How does a protein grip a surface where charged side chains sit among hydrophobic ones? Covering the greasy patches is favorable, but each buried charge loses water and needs a new partner. That is the problem posed by a helix and its neighboring loops in our target, a bacterial DUF3870 domain-containing protein.

Here is the target: MDKPEDNIILFSGYAKLPTGITASEMYKVIGVVVLIDVEKEIITEADCTLATKLANRHISSALIGCTMKDGPDPLVRLVDQIYQGSAKKAIITALRIIYDKYRSYKDGMTPSALD

And here is our starting binder, a nanobody: QVQLQESGGGLVQPGGSLRLSCAASGFTFSLNSMYWVRQAPEKGLEWVSTITGWGFLKYYKDSVKGRFTVSRDNAKNTLYLQMNSLKPEDAAQYYCAKQKYYSGYGNLLNFSEEYRGQGTQVTVSS

Folding the sequences together gives this model.
């Protein structure tokens, strides 16, 4: 079993999804997790916390091979097209969080590094 | 041809507040982390705050945490710095900036003049 490449880094994004219709709505947290080759700037693996295997596989497989070079908008458009479920906005928010984290990593920005 | 224009500086008393703005053009704003840096007389540039392209991550120099808030409006290509509880040591020329280039780790705070604006003056006096 080979060790992970140093250039393959895990990033995650989480967003809330309202699950009810009352004023005190419960929230599910929808997560998207990716492995990114930070030198090639492509997603090599993906996973998410959608409730069914089918939905998980559909979104995760669509993200694999996508480039990070053009920001999150190409991924957002992809999800907007291929996922017409109630978690669409949460998935899109998670992808923008992933991009912000990826860009912060590439720029060498962490709270401790900037202080 | 990156263009950055700061505004909103002025004279305030200690404890006062100012809101700085930075109008950006010539690059894709939402792809770029944006920076606030400042320079007091006879001192070098000092990093103040950073905000990522979609604003989910914000970073502050320790001396301004809790007093300053960075924000951005990607629809307006505008960066903001809300400065509260201003102190005499905050007096400086304030610049917004983007980085010239991506580098690995370290030395990410190299803000050449072509990647920052002309600045706006903040003066704090009693």
């Amino acid at each position: 079993m080979d060790k992970p490449e140093d250039n393959i880094i895990l990033f995650s994004g989480y967003a809330k999804l309202p699950t009810g219709i009352t004023a005190s709505e419960m929230y599910k947290v929808i997560g998207v997790v990716v492995l990114i080759d930070v030198e090639k700037e492509i997603i090599t693996e993906a996973d998410c916390t959608l409730a069914t295997k089918l939905a998980n596989r559909h979104i995760s497989s669509a993200l694999i091979g996508c480039t990070m070079k053009d920001g999150p908008d190409p991924l957002v458009r992809l999800v907007d097209q291929i996922y017409q479920g109630s978690a669409k906005k949460a998935i899109i928010t998670a992808l923008r969080i992933i991009y912000d984290k990826y860009r912060s990593y590439k720029d060498g920005m962490t709270p401790s590094a900037l202080d | 041809q990156v263009q950055l224009q700061e505004s909103g500086g002025g004279l305030v008393q200690p404890g006062g507040s100012l809101r700085l703005s930075c109008a950006a053009s010539g690059f894709t704003f939402s792809l770029n982390s944006m920076y606030w840096v400042r320079q007091a007389p006879e001192k070098g540039l000092e990093w103040v705050s950073t905000i990522t392209g979609w604003g989910f991550l914000k970073y502050y120099k320790d001396s301004v945490k809790g007093r300053f808030t960075v924000s951005r409006d990607n629809a307006k290509n505008t960066l903001y710095l809300q400065m509260n509880s201003l102190k005499p040591e905050d007096a400086a020329q304030y610049y917004c900036a983007k980085q010239k280039y991506y580098s690995g780790y370290g030395n990410l705070l190299n803000f050449s003049e072509e990647y920052r604006g002309q600045g706006t003056q903040v003066t704090v006096s009693s």

Nothing here is measured in a laboratory: every structure and outcome is a computed prediction. Numbering is sequential along each chain, with no antibody scheme. At each step, a script makes substitutions in the current lead, the best binder so far.

## Step 1: positions 54 and 107

We begin with p.Trp54Phe + p.Asn107Arg, which is predicted to bind better than the start. In the binder's CDR2 loop, Trp54 rests against target Pro72 and Arg96. Phenylalanine keeps those contacts and the backbone hydrogen bond to target Asp100, and adds packing with Tyr99 and Asp100, so the smaller ring may fit more snugly. Binder Arg107 only grazes target Asp107, and a hydrogen bond between the two chains' Tyr105 residues disappears. We cannot divide the credit, and both substitutions carry forward.

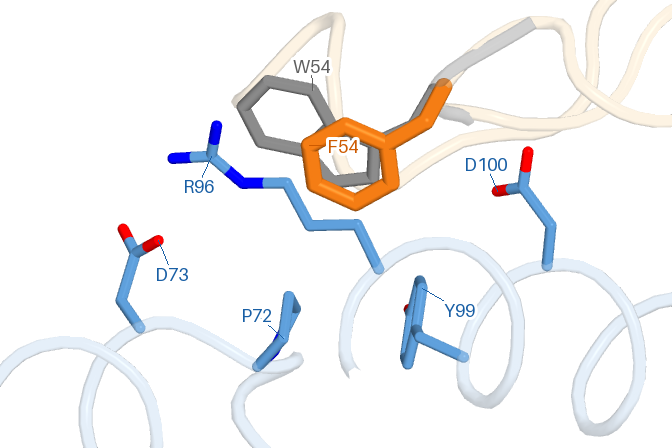
Here is p.Trp54Phe, old side chain gray and new orange, with target Pro72, Arg96, Tyr99 and Asp100 in blue. Only one of the repeated predictions is pictured each time, with dashes for its possible hydrogen bonds; a bond that most other predictions lack is treated as absent in the text.

## Step 2: positions 35 and 55

With p.Tyr35Ile + p.Gly55Tyr, the design comes out far behind the current lead in the prediction. Binder Tyr35 only brushes the target, whereas Gly55 hydrogen-bonds through its backbone to target Asp100. A bulky ring may not fit there, but the variant has no reliable placement to inspect.

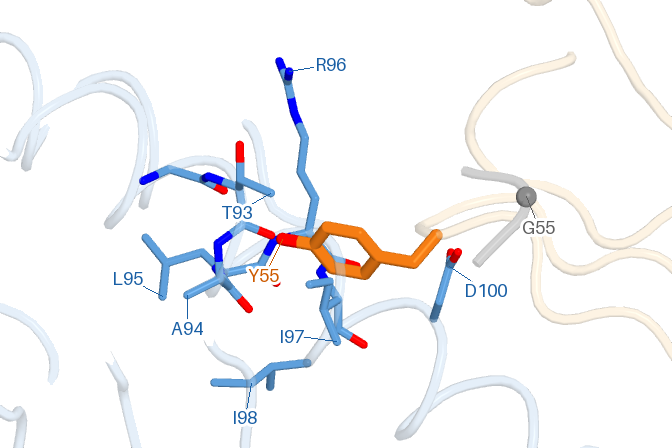
We see p.Gly55Tyr laid onto the earlier pose, near target Thr93, Arg96, Ile97 and Asp100.

## Step 3: positions 57 and 108

Next, p.Leu57Lys + p.Leu108Met is expected to reduce affinity sharply. Binder Leu57 lies against target Lys101, while binder Leu108 skims target Leu114. The new complex is uncertain, so repulsion between the two lysines is only an inference.

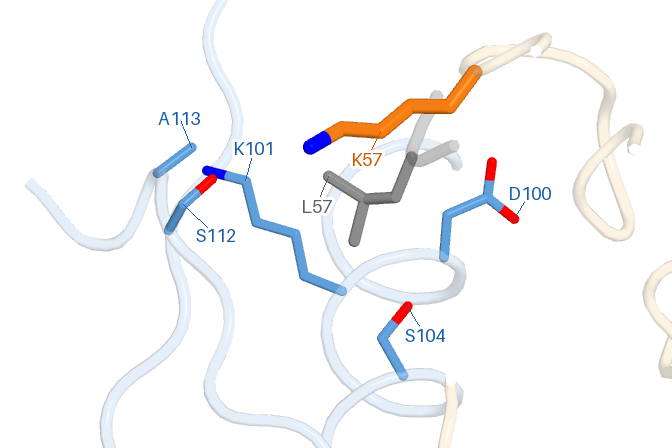
This is p.Leu57Lys with target Asp100, Lys101 and Ser104.

## Step 4: positions 33 and 102

The pair p.Ser33Leu + p.Tyr102Arg comes out ahead in the prediction. In CDR1, position 33 trades a hydrogen bond to target Asp107 for packing against target Arg103. In CDR3, Tyr102 leans on target Lys106 and Asp107; arginine instead forms salt bridges with target Glu41 and Asp107, plausibly offsetting the like charge of nearby Arg103. Binder Gly53 also gains a backbone hydrogen bond to target Asp100. This becomes the current lead.

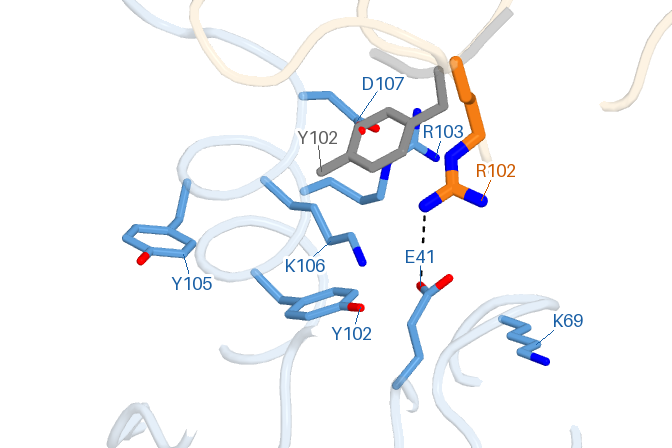
Around p.Tyr102Arg are target Glu41, Lys69, Arg103 and Asp107.

## Step 5: positions 31 and 50

Now p.Leu31Phe + p.Thr50Arg is predicted to bind far worse. Binder Leu31 sits against target Tyr99, and binder Thr50 against target Met109. Both replacements are larger, and arginine brings charge to a hydrophobic contact. Either could interfere, though no dependable structure emerges to tell us.

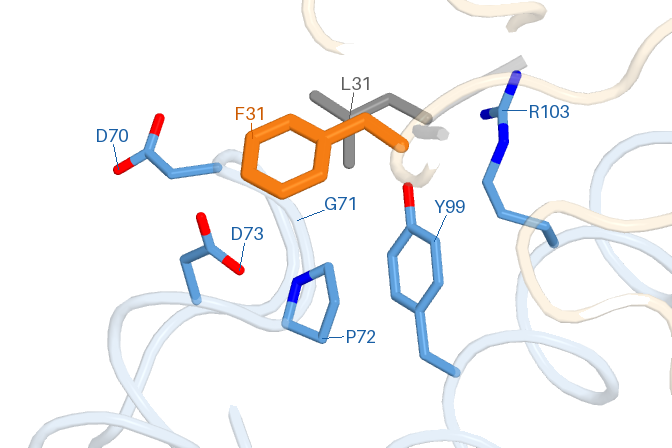
Here p.Leu31Phe appears with target Asp70, Pro72, Tyr99 and Arg103.

## Step 6: positions 53 and 105

Combining p.Gly53Arg + p.Tyr105Met is expected to hurt badly. Binder Tyr105 hardly reaches target Lys106, but the backbone of binder Gly53 bonds to target Asp100. Arginine may distort that close approach, although the variant cannot be placed with confidence.

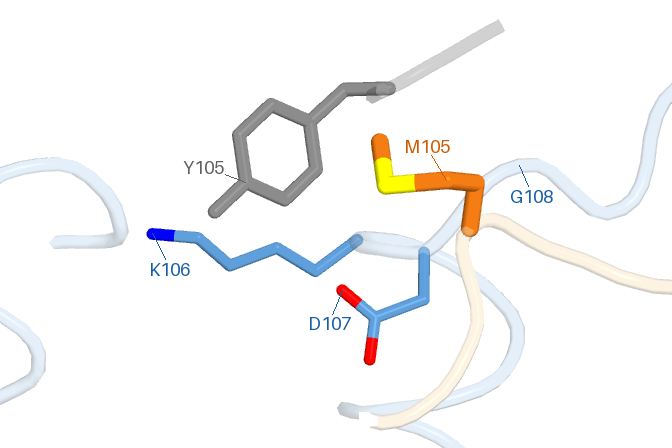
Overlaid on the earlier pose, p.Tyr105Met is shown with target Lys106, Asp107 and Gly108.

## Step 7: positions 56 and 105

The prediction puts p.Phe56Val + p.Tyr105Leu far behind. Binder Phe56 spreads over Thr93, Arg96, Ile97 and Asp100 on the target helix, a stretch valine is probably too short to cover. However, the binder's marginal Tyr105 changes too, and the new contacts remain unresolved.

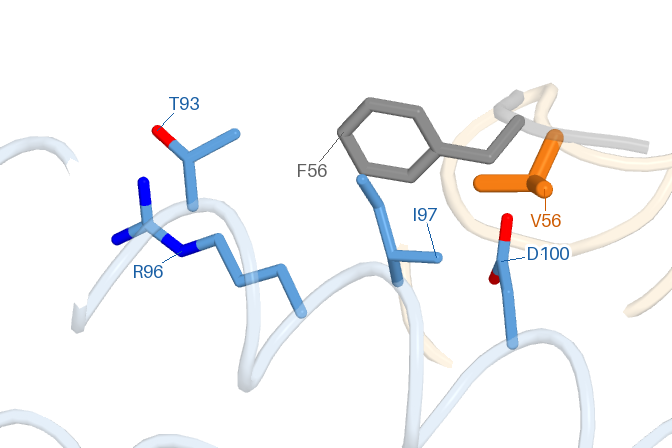
We see p.Phe56Val beside target Thr93, Arg96, Ile97 and Asp100.

## Step 8: positions 52 and 54

Much worse binding is predicted for p.Thr52Val + p.Phe54Asp. In the current lead, both binder residues engage target Asp100. Valine lacks the hydroxyl that Thr52 offers it, and aspartate replaces a packed ring with a like charge. Both are plausible penalties, with no trustworthy pose to separate them.

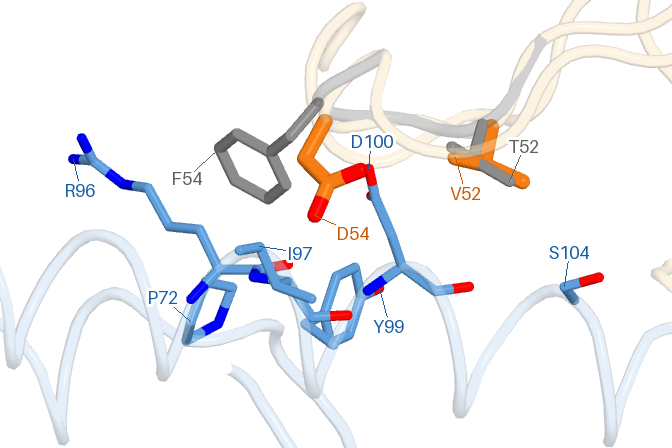
The earlier pose carries p.Thr52Val + p.Phe54Asp, near target Pro72, Arg96, Tyr99 and Asp100.

## Step 9: positions 52 and 102

Then p.Thr52His + p.Arg102Lys is expected to reduce affinity greatly. Histidine may be too large to reproduce binder Thr52's hydrogen bond to target Asp100. Lysine keeps the charge at 102, but may not span target Glu41 and Asp107 as arginine does. How this variant would sit is unclear.

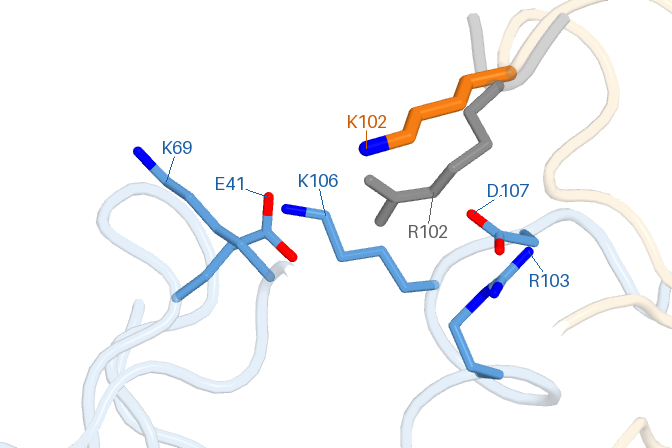
Here p.Arg102Lys is laid onto the earlier pose among target Glu41, Lys69, Arg103 and Asp107.

## Step 10: positions 54 and 106

In the prediction, p.Phe54Tyr + p.Gly106Phe probably comes out behind. Tyrosine preserves the contacts of binder Phe54, and position 106 still just brushes target Gly108. The local contacts explain little, though elsewhere binder Arg102 loses its salt bridge to target Asp107. We keep the current lead.

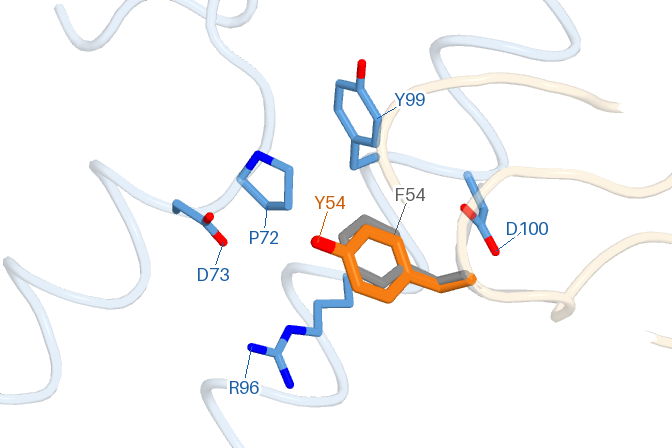
This view shows p.Phe54Tyr with target Pro72, Asp73, Arg96, Tyr99 and Asp100.

## Step 11: positions 33 and 105

The variant p.Leu33Tyr + p.Tyr105Gln is predicted to bind worse. Binder Tyr33 keeps leucine's contact with target Arg103 and adds hydrogen bonds to target Asp107 and the backbone of Arg103 and Ser104, while binder Gln105 stays peripheral. But the nanobody shifts, losing its Arg102 salt bridges and Leu31's backbone hydrogen bond. The new bonds apparently fail to repay those losses.

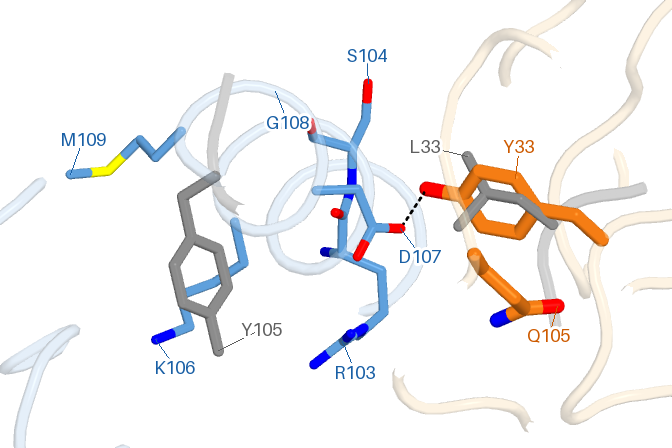
We see p.Leu33Tyr + p.Tyr105Gln with target Arg103, Ser104, Lys106 and Asp107.

## Step 12: positions 31 and 53

A large drop in affinity is expected from p.Leu31Ile + p.Gly53Lys. Isoleucine's branching could disturb binder Leu31's fit against target Tyr99, while lysine could crowd the backbone facing target Asp100. That would echo arginine at position 53, though again no convincing complex emerges.

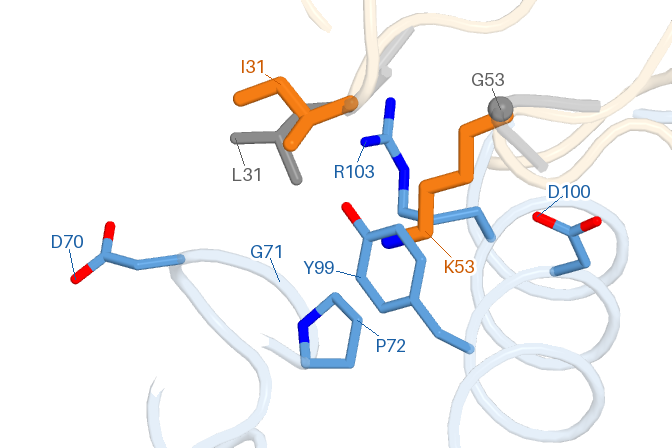
Superimposed on the earlier pose, p.Leu31Ile + p.Gly53Lys appears with target Tyr99, Asp100 and Arg103.

## Step 13: positions 59 and 99

Next, p.Tyr59Val + p.Gln99Ser is expected to enhance affinity. Valine retains the contact with target Met109 but gives up tyrosine's hydrogen bond to target Ser104, and serine loses glutamine's faint touch on target Asp107. Elsewhere, binder Thr52 reaches Met109 and binder Leu31 regains a backbone hydrogen bond to target Tyr99, although binder Arg102 loses its bridge to Asp107. Perhaps smaller side chains let their neighbors settle. Both substitutions join the current lead.

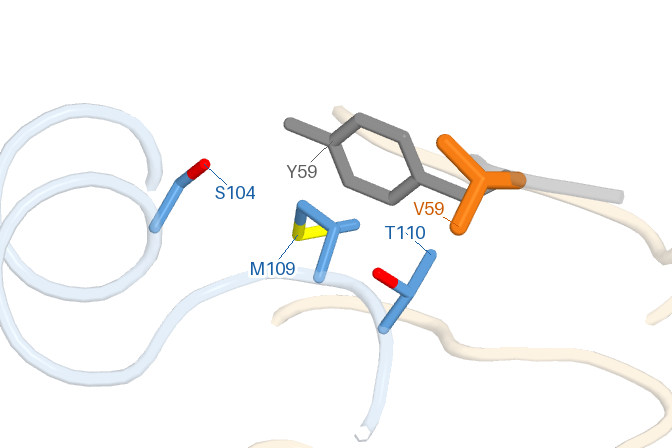
Here is p.Tyr59Val beside target Ser104, Met109 and Thr110.

## Step 14: positions 55 and 59

Against that lead, p.Gly55His + p.Val59Met falls far behind in the prediction. Methionine lengthens the side chain meeting target Met109, and histidine adds bulk where the binder backbone bonds to target Asp100. Since position 59 has accommodated tyrosine, losing glycine seems the likelier problem, but the new arrangement is too uncertain to confirm it.

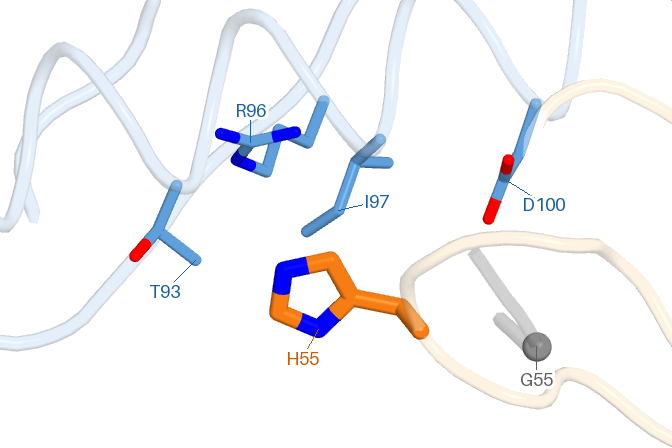
Around p.Gly55His are target Thr93, Arg96, Ile97 and Asp100.

## Step 15: positions 33 and 102

With p.Leu33Phe + p.Arg102Tyr, binding is predicted to be far worse. Phenylalanine extends leucine's contacts to target Ser104 and Met109. Binder Arg102, however, by now hydrogen-bonds with target Lys69 and Arg103, and tyrosine finds no lasting partner. The binder moves, and its Leu31 leaves target Tyr99, so local packing seems to come at a wider cost.

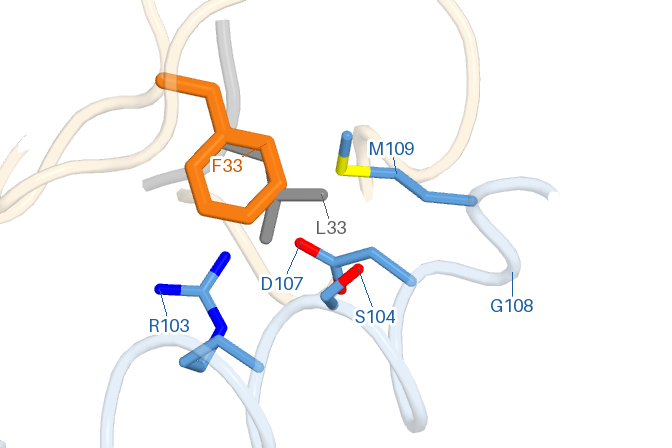
This is p.Leu33Phe with target Arg103, Ser104, Asp107 and Met109.

## Step 16: positions 57 and 107

Together, p.Leu57Trp + p.Arg107Asn are expected to hurt severely. Position 57 leaves target Lys101 for Pro111, and asparagine loses the packing that binder Arg107 now makes with target Asp107. The pose changes, separating binder Trp47 from target Thr110 and Pro111 and breaking binder Thr50's hydrogen bond to target Met109. A loosened hold on that loop may explain the result.

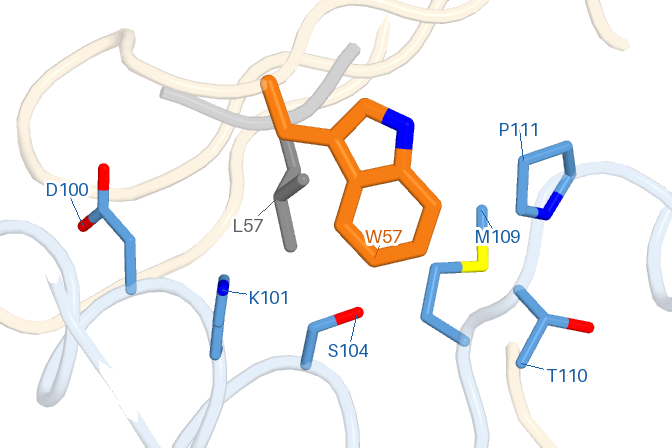
We see p.Leu57Trp among target Lys101, Met109, Thr110 and Pro111.

## Step 17: positions 33 and 54

Now p.Leu33Val + p.Phe54Tyr comes out far behind in the prediction. Valine may fall short of target Arg103 and Asp107, which leucine reaches. Tyrosine at 54 keeps its contacts in step 10, which casts suspicion on valine, but the background differs and this variant has no credible placement.

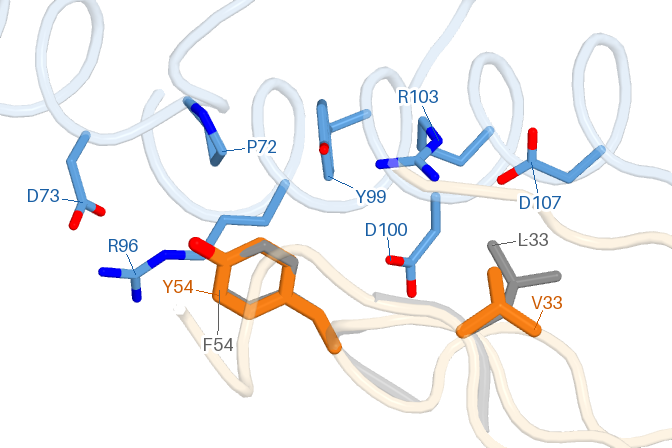
Laid onto the earlier pose, p.Leu33Val + p.Phe54Tyr is shown with target Pro72, Tyr99, Arg103 and Asp107.

## Step 18: positions 54 and 102

The pair p.Phe54Ala + p.Arg102His is predicted to bind much worse. Alanine removes the ring nestled against target Pro72, Arg96, Tyr99 and Asp100, and histidine probably lacks arginine's reach to target Lys69. With the bound geometry unsettled, either loss could be responsible.

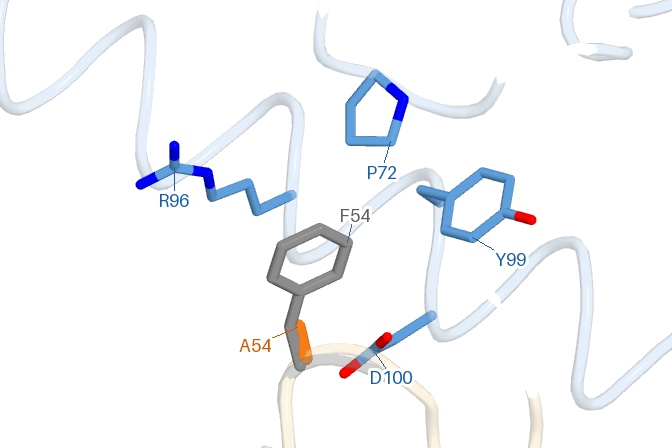
Here p.Phe54Ala is overlaid on the earlier pose with target Pro72, Arg96, Tyr99 and Asp100.

## What this target asks for

The best design is the lead from step 13, which comes out far ahead of the start in the prediction, with a confidently modelled interface. It carries p.Ser33Leu + p.Trp54Phe + p.Tyr59Val + p.Gln99Ser + p.Tyr102Arg + p.Asn107Arg.

Here is its sequence: QVQLQESGGGLVQPGGSLRLSCAASGFTFSLNLMYWVRQAPEKGLEWVSTITGFGFLKVYKDSVKGRFTVSRDNAKNTLYLQMNSLKPEDAAQYYCAKSKYRSGYGRLLNFSEEYRGQGTQVTVSS

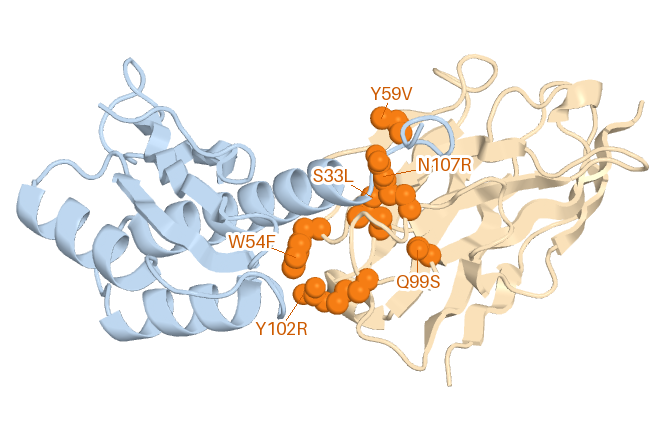
The whole complex shows the target in pale blue and the binder in pale orange, with side chains changed from the start as orange spheres.

Because substitutions always come in pairs, individual preferences remain inferences. The predictions favor a CDR2 that surrounds target Asp100 with hydrogen bonds, from the Thr52 hydroxyl and the backbone of binder residues 53 to 56. They favor glycine at 53 and 55, with phenylalanine at 54 and 56 covering the adjoining helix.

Around that center, they favor moderate aliphatic side chains: binder Leu31, Leu33, Leu57 and Val59 meet target Tyr99, Arg103, Lys101 and Met109, respectively. Binder Trp47, Thr50 and Phe111 hold the target loop from Met109 to Pro111. In CDR3, the favored combination is a small residue at 99 and arginines at 102 and 107, reaching the target's Lys69 backbone and Asp107.

The predictions argue against adding bulk at the CDR2 glycines, stripping away the neighboring rings, replacing Thr52 or Arg102 in the binder, or placing an aromatic at 33 or a positive charge at 50 or 57. Above all, they disfavor gaining a local contact at the price of moving the rest of the binder off its partners.